# Side-chain replacements in a minibinder against a DUF3284 protein

The target was a DUF3284 domain-containing protein from Eubacteriales: MIKYENKKIINANPDKIFNVFLDNAKDTFKKINLTNPIGCKTTKNVKRDSKSENISTSYLEITDFKKDKVYEITFTTEGQTFISRYMLNKLDNNQTELTSVEKFINNNNPNKILDSITKFFYSSKVKKRFNHIVNNIESNI

The starting design was a 92-residue minibinder: GKEEKKVLRELLKILRENKEPSAFDQVEQRLPSAIMTAKEEGNKEAAQFFITLFAYISHMIEGASNPDTKTETDEELRQSIILYLEILLKEE

In silico complex, binder last:
């Protein structure tokens, strides 16, 4: 398992921040049930080769959702799981602490070199993504 | 291993030579083919390497394809994947 955590204090209340996540969820999950969004999925299929009718299936799923507090999406492909979890903690003075947790779960991880390089490389990529999400939130409040 | 290096070089060639978003589709097609070839040849180590690599690259590409959560331009993503593969190739 590879895990990353990033935090930022944003000068807004959690409801305004969560609306940005909610808008993203509506665009990503066209069939979302806003009363009970957990379990909503969207899928992607890729052929394994040009000769085979076997298809690799990847999907996104909302795996946790608590209004103004938690938004979690899980991406699953080839039996490997990537969890993106966003948590909002209200502070004093109309401020919110945003915490982003990214987890990469590989049940069969046979190559230590691949994982070590991926862990190092992905830390800067996850931070770039986090900073971009924060900038997007701050532009839309 | 040798099969891993061969495929890594092929993926790099795709991304270096095709600057359009279709390069990502070509990479996503090449890796499942590499998995199947490795399995047919009984090369379990290469097969698992390609399965794991495909999952990581698919995750990188998926994050870039959602326009409302897009954190990278297509060019930034292409360069990012090139760098990742170059590091892998040097260590394999």
């Amino acid at each position: 398992m590879i895990k990353y955590e990033n935090k930022k204090i944003i000068n807004a209340n959690p409801d305004k921040i969560f609306n940005v996540f909610l808008d993203n969820a509506k665009d990503t999950f066209k069939k979302i049930n806003l009363t009970n969004p957990i379990g909503c999925k969207t899928t992607k299929n890729v052929k394994r080769d040009s000769k085979s009718e076997n298809i690799s299936t990847s999907y996104l799923e909302i795996t946790d959702f608590k209004k103004d507090k938690v938004y979690e999406i899980t991406f699953t492909t080839e039996g490997q799981t990537f969890i993106s979890r966003y948590m909002l903690n209200k502070l004093d003075n109309n401020q919110t602490e945003l915490t982003s947790v990214e987890k990469f779960i590989n049940n069969n991880n046979p190559n230590k070199i691949l994982d070590s390089i991926t862990k190092f490389f992905y830390s800067s990529k996850v931070k770039k993504r986090f900073n971009h999400i924060v900038n997007n939130i701050e532009s839309n409040i | 291993g040798k099969e891993e290096k061969k495929v890594l070089r092929e993926l790099l060639k795709i991304l270096r030579e095709n600057k359009e978003p279709s390069a990502f589709d070509q990479v996503e097609q090449r890796l499942p083919s590499a998995i199947m070839t490795a399995k047919e040849e009984g090369n379990k180590e290469a097969a698992q390497f390609f399965i794991t690599l495909f999952a990581y690259i698919s995750h990188m590409i998926e994050g870039a394809s959602n326009p409302d959560t897009k954190t990278e331009t297509d060019e930034e993503l292409r360069q990012s994947i090139i760098l990742y593969l170059e590091i892998l190739l040097k260590e394999e």

The target site combined strands carrying F75 and F82, a helix carrying L114, I117 and F121, and a loop carrying R48. Binder helix 3 lay between those strands and that helix, helix 4 flanked the helix, and helix 2 faced the loop. All structures and binding outcomes here were predicted by computer, and none was measured. Each variant was compared with the parent sequence, the best design up to that point.

## 1. H59->L and Y84->M

Together, H59->L and Y84->M were predicted to destabilize the complex severely. In helix 3, H59 had touched target F75, F82 and F104 and hydrogen-bonded to Y122; in helix 4, Y84 had engaged target T118 and F121. The variant could not be placed reliably, leaving the cause unresolved.

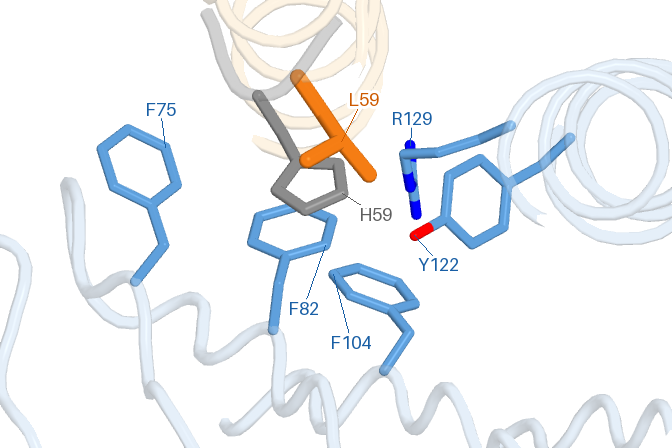
H59->L is shown near target F75, F82 and Y122, with the old side chain gray, the new one orange and target residues blue. In every panel, a dashed line is a polar contact in that particular model; the description keeps to bonds found in a majority of the models.

## 2. I35->W and L88->E

The variant carrying I35->W and L88->E greatly underperformed in silico. W35 gave helix 2 a new contact with target R48, while position 88 in helix 4 traded packing against target L114 and I117 for a hydrogen bond to T118. A carboxylate probably suited that nonpolar patch poorly.

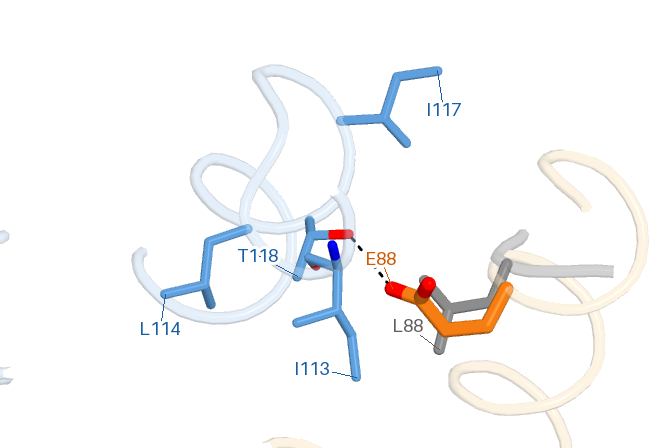
L88->E is shown beside target L114, I117 and T118.

## 3. P32->V and E92->R

Predicted stability hardly changed with P32->V and E92->R. In helix 2, V32 kept contact with target R48 and added V46, while the binder's last residue lost its hydrogen bond to target N111. These effects may have cancelled, and the parent sequence was retained.

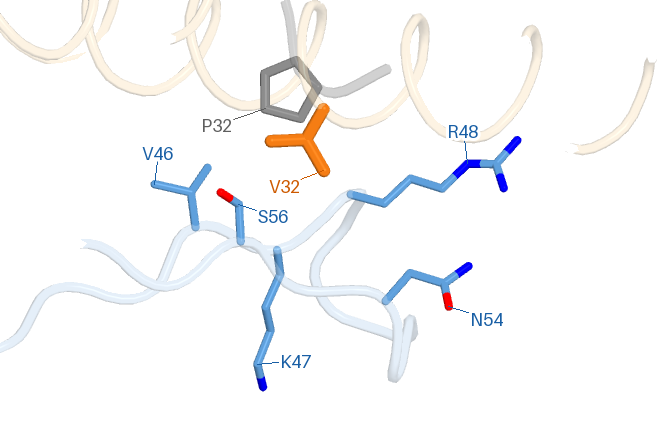
P32->V is shown beside target V46 and R48.

## 4. Y56->D and E91->A

Combining Y56->D with E91->A was predicted to destabilize the complex greatly. Y56 in helix 3 had rested against target F82, L114 and T118 and hydrogen-bonded to D115; E91 in helix 4 had touched target I117. No dependable binding mode emerged, although repulsion between the new aspartate and target D115 was a plausible contributor.

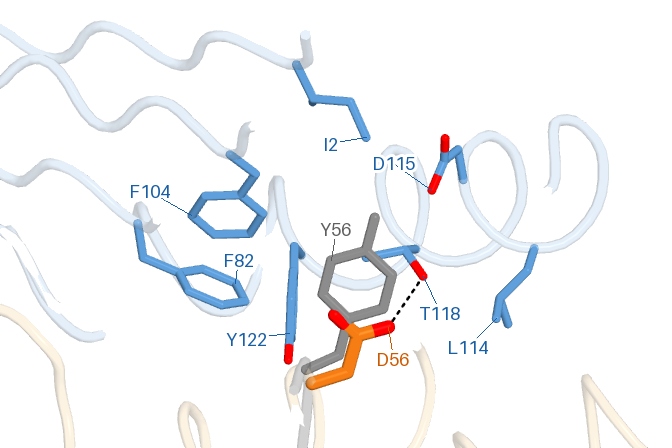
Y56->D is shown among target F82, L114, D115 and T118.

## 5. Q48->M and M60->Y

With Q48->M and M60->Y, both in helix 3, the binder underperformed badly in silico. Q48 had hydrogen-bonded to the backbone of target N108, and M60 had nestled against target F121 and Y122. The new arrangement was too uncertain to explain the decline.

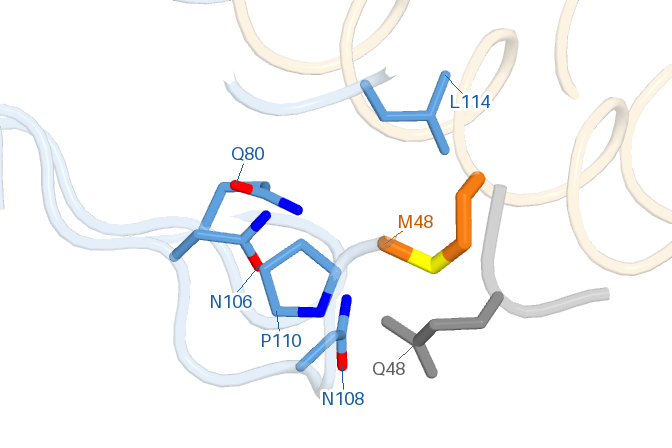
Q48->M is shown near target N106 and N108.

## 6. Y56->N and K70->L

The replacements Y56->N and K70->L were predicted to destabilize the complex. N56 hydrogen-bonded to target T118 and Y122 but lacked the ring's packing against F82 and L114. In the loop after binder helix 3, L70 lost a backbone hydrogen bond to target H132. Either loss could have mattered.

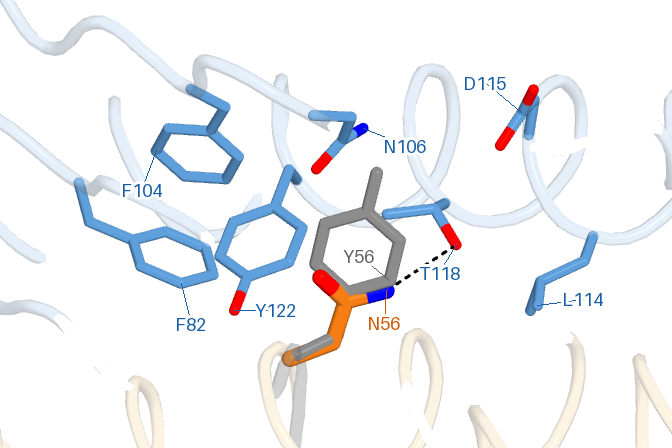
Y56->N is shown near target F82, T118 and Y122.

## 7. Y56->R and I87->L

Paired with I87->L, Y56->R underperformed in silico. R56 still touched target F82 and formed a salt bridge with D115, but left L114. In helix 4, position 87 switched from target I117 to F120. The new charge pair apparently did not offset packing lost here and elsewhere.

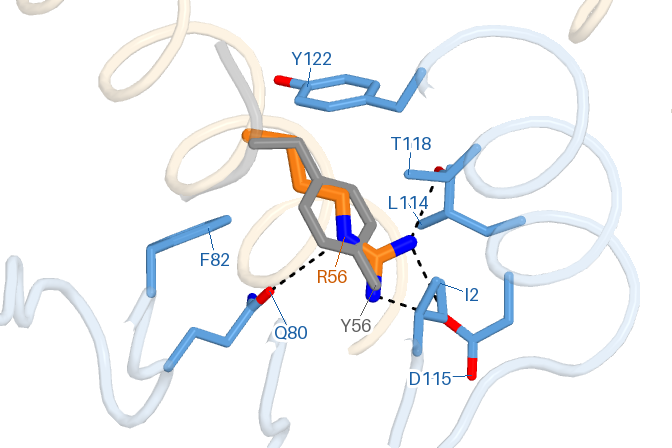
Y56->R is shown near target F82, D115 and T118.

## 8. M60->Y and K70->N

Introducing M60->Y and K70->N was predicted to destabilize the complex sharply. The original residues had engaged target F121, Y122 and H132, but their replacements could not be located with confidence. Both variants containing Y60 behaved this way, suggesting that a rigid ring fitted poorly in place of flexible methionine.

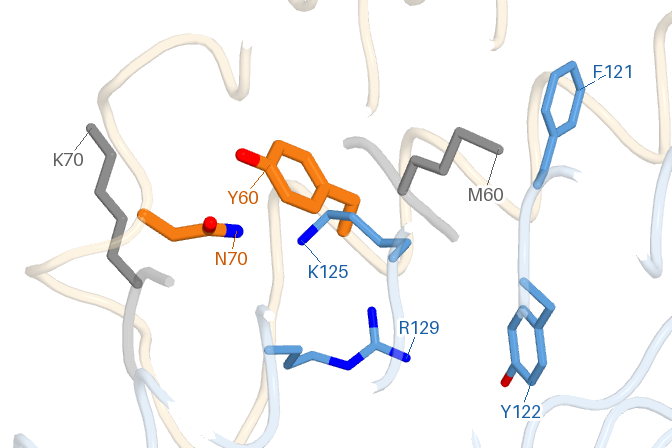
M60->Y and K70->N are shown with target F121, Y122, K125 and R129.

## 9. Q48->D and D68->F

The combination of Q48->D and D68->F far outperformed the parent sequence in silico. Loop residue D68 had touched target N24 and sat near the like charge of D27. F68 instead packed against target V20, F21, N24, Y86 and I133, while D48 stayed on target N108. Burying a ring and removing repulsion probably helped, though neither replacement was tested alone. Both were carried forward.

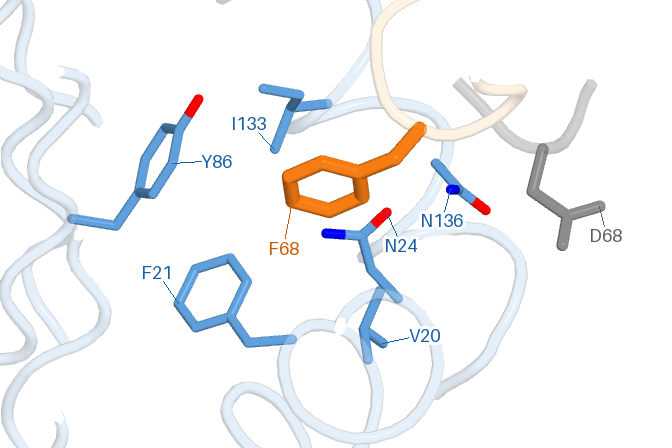
D68->F is shown among target V20, F21, Y86 and I133, with the old binder overlaid on the new pose.

## 10. F54->L and L88->R

Relative to the new parent sequence, F54->L and L88->R were predicted to destabilize the complex greatly. Position 54 in helix 3 lost contact with target E78, R88 left target L114 and I117 for a salt bridge with D115, and the binder shifted. Again, charge seemed a poor substitute for leucine packing.

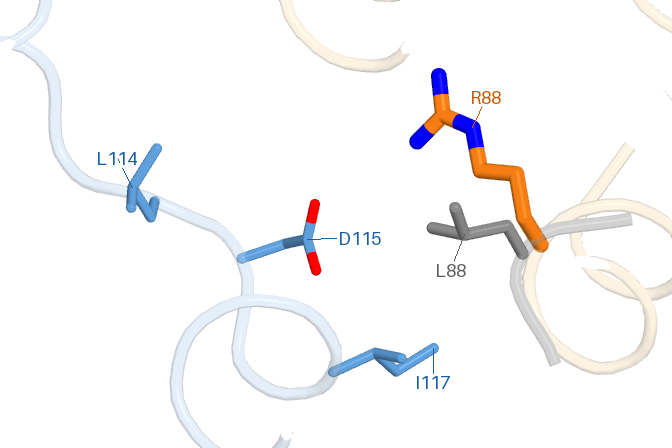
L88->R is shown beside target L114, D115 and I117.

## 11. L83->M

Alone, L83->M performed about as well as the parent sequence in silico and was not kept. Neither side chain at this helix 4 position touched the target consistently, which probably explained the indifference.

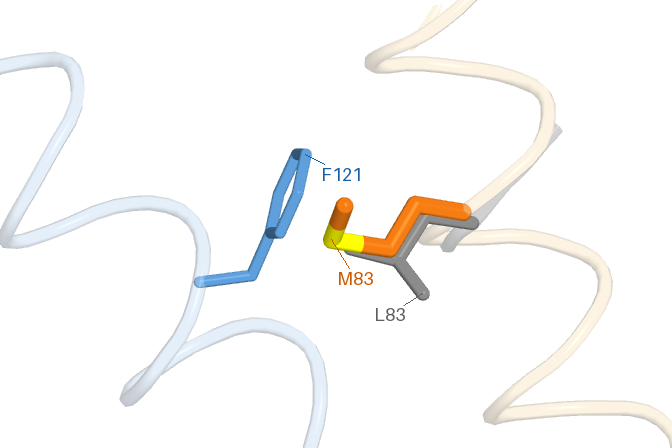
L83->M is shown with target F121.

## 12. P67->H and L88->W

A variant with P67->H and L88->W underperformed by a wide margin in silico. The backbone hydrogen bond of loop position 67 moved from target H132 to N24, and W88 lost target L114 and only grazed I117. The binder also shifted, perhaps because tryptophan was too bulky or the loop needed proline's rigidity.

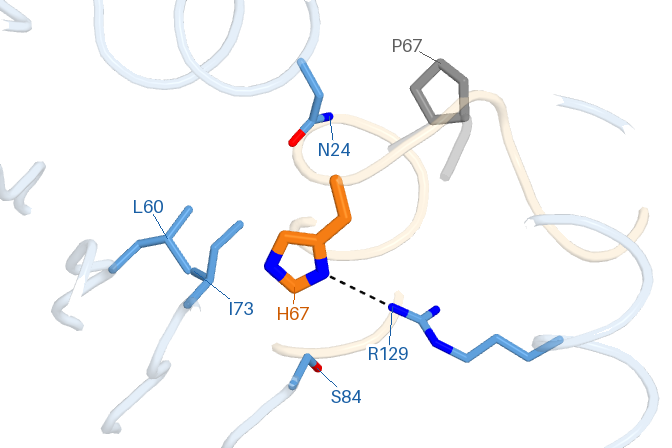
P67->H is shown near target N24 and R129, with the old binder overlaid on the new pose.

## 13. P32->E and A55->M

Jointly, P32->E and A55->M were predicted to destabilize the complex severely. P32 had packed against target S56, which E32 merely brushed. In helix 3, M55 kept target Q80 and F82 but exchanged F104 for N106. Binder D48 lost its hold on target N108, possibly through crowding by the larger methionine.

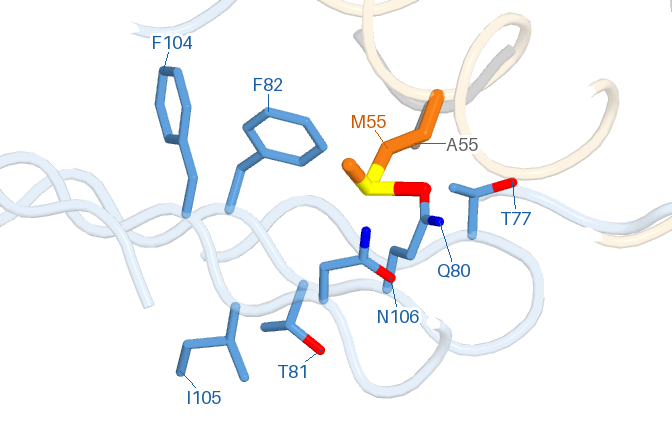
A55->M is shown among target Q80, F82, F104 and N106.

## 14. Y56->N

By itself, Y56->N underperformed in silico. Tyrosine's packing against target F82, T118 and Y122 gave way to hydrogen bonds with the latter two. This isolated replacement suggested that polar bonds could not make up for the missing ring.

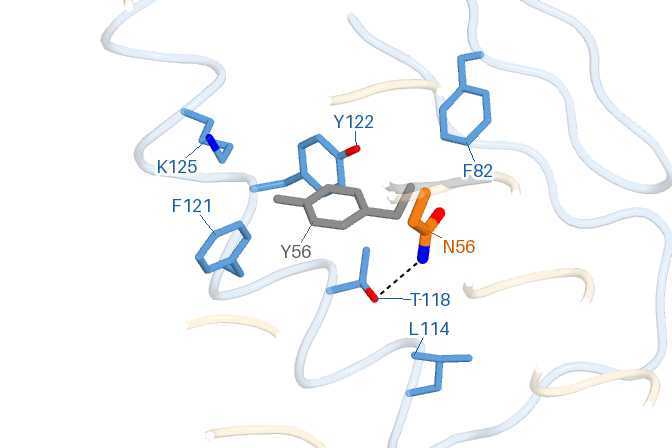
Y56->N is shown beside target F82, T118 and Y122.

## 15. P32->Y

The single replacement P32->Y was predicted to stabilize the complex and entered the parent sequence. Proline had touched only target S56. Tyrosine spread across target V46, K47, R48, N54, I55, S56 and E78 and hydrogen-bonded to the I55 backbone. A broad ring with a polar tip appeared well suited to this partly polar surface.

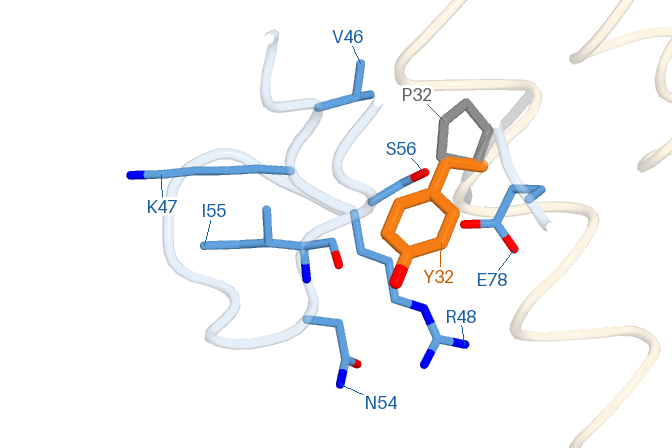
P32->Y is shown among target V46, R48, I55 and S56.

## 16. Q29->F and Y32->V

In silico, Q29->F with Y32->V underperformed. F29 in helix 2 added target K47 to its existing R48 and D49 contacts, but V32 covered less surface than tyrosine and lost the bond to target I55. The smaller side chain was the likelier cause.

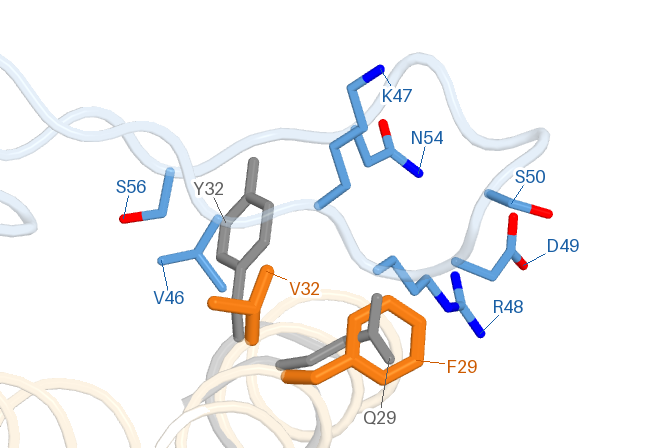
Y32->V and Q29->F are shown near target V46, K47, R48 and D49.

## 17. L83->M and I87->S

Making L83->M and I87->S left predicted stability essentially unchanged, and neither was adopted. Position 83, which by now touched target F121, kept that contact, and S87 still reached target I117 and F121. Neither position appeared very demanding.

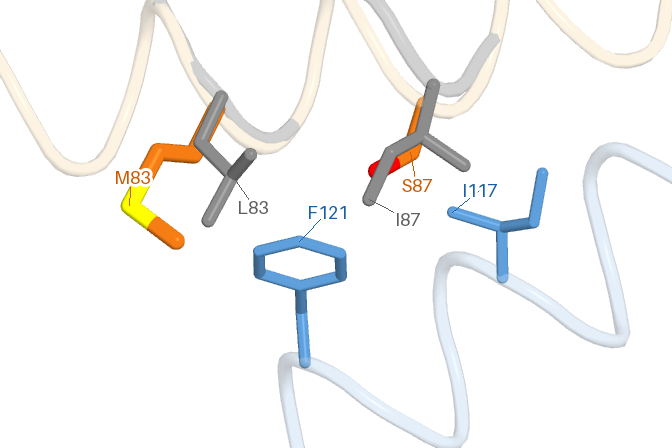
I87->S and L83->M are shown beside target I117 and F121.

## 18. G63->Y and Y84->V

The pair G63->Y and Y84->V roughly matched the parent sequence in silico and was set aside. In helix 3, Y63 gained packing against target S84 and R129 and a hydrogen bond to S84. Binder V84 kept target F121 but lost I117 and T118. A gain may have masked a loss.

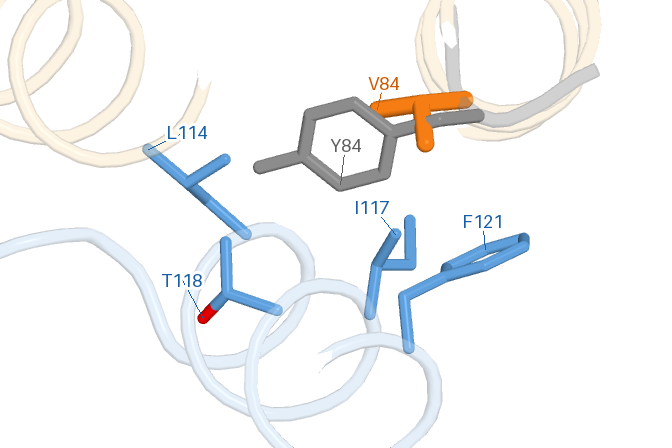
Y84->V is shown beside target I117, T118 and F121.

## 19. G63->Q and E91->A

Together, G63->Q and E91->A were predicted to stabilize the complex, and both were kept. Where glycine had made no lasting contact, Q63 packed against and hydrogen-bonded to target R129. A91 only skimmed target I113 and I117, so glutamine was the more plausible contributor, although it was not tested separately.

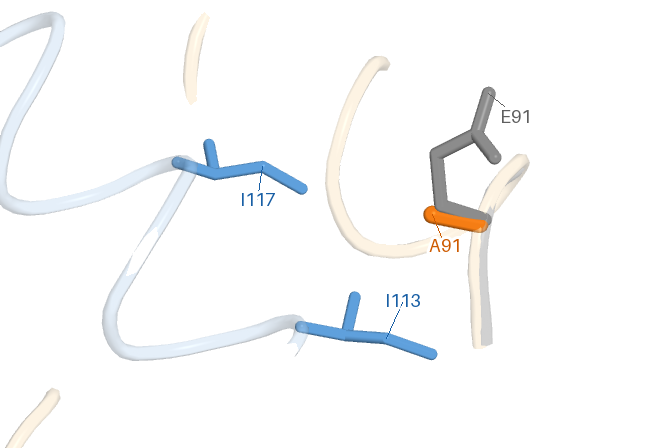
E91->A is shown near target I113 and I117.

## The resulting design

Variant 19 was the best overall and far outperformed the starting design in silico. It carried P32->Y, Q48->D, G63->Q, D68->F and E91->A.

Its sequence was: GKEEKKVLRELLKILRENKEPSAFDQVEQRLYSAIMTAKEEGNKEAADFFITLFAYISHMIEQASNPFTKTETDEELRQSIILYLEILLKAE

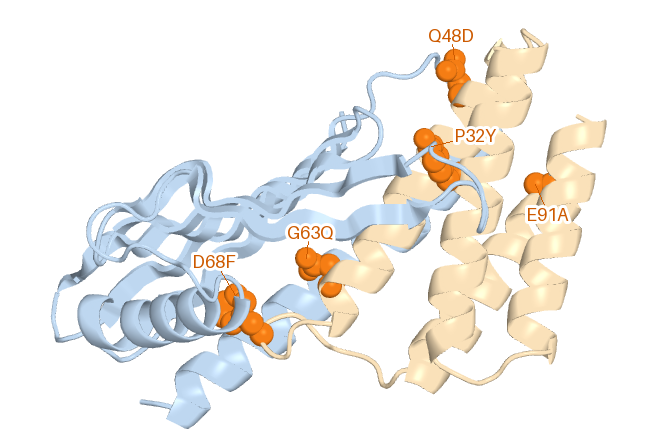
The final complex is shown with the target pale blue, the binder pale orange and side chains that differ from the start as orange spheres.

## What the target wants from a binder

The predictions favored aromatic side chains at three binder positions: Y32 across the target surface around V46 and I55, Y56 against target F82 and Y122, and F68, introduced alongside D48, against target V20, F21 and I133. They also favored leucine at 88 over target L114 and I117, and probably a hydrogen-bonding side chain at 63 that reached target R129. Binder positions 83, 87 and 91 appeared more tolerant.

The predictions disfavored small polar or charged residues at binder position 56, even when these formed new bonds, and charged or very bulky residues at 88. They also favored keeping binder F54, H59 and P67 and avoiding extra bulk at A55 and M60. Apart from the single replacements at 32, 56 and 83, these preferences were inferred from paired changes and remained less certain.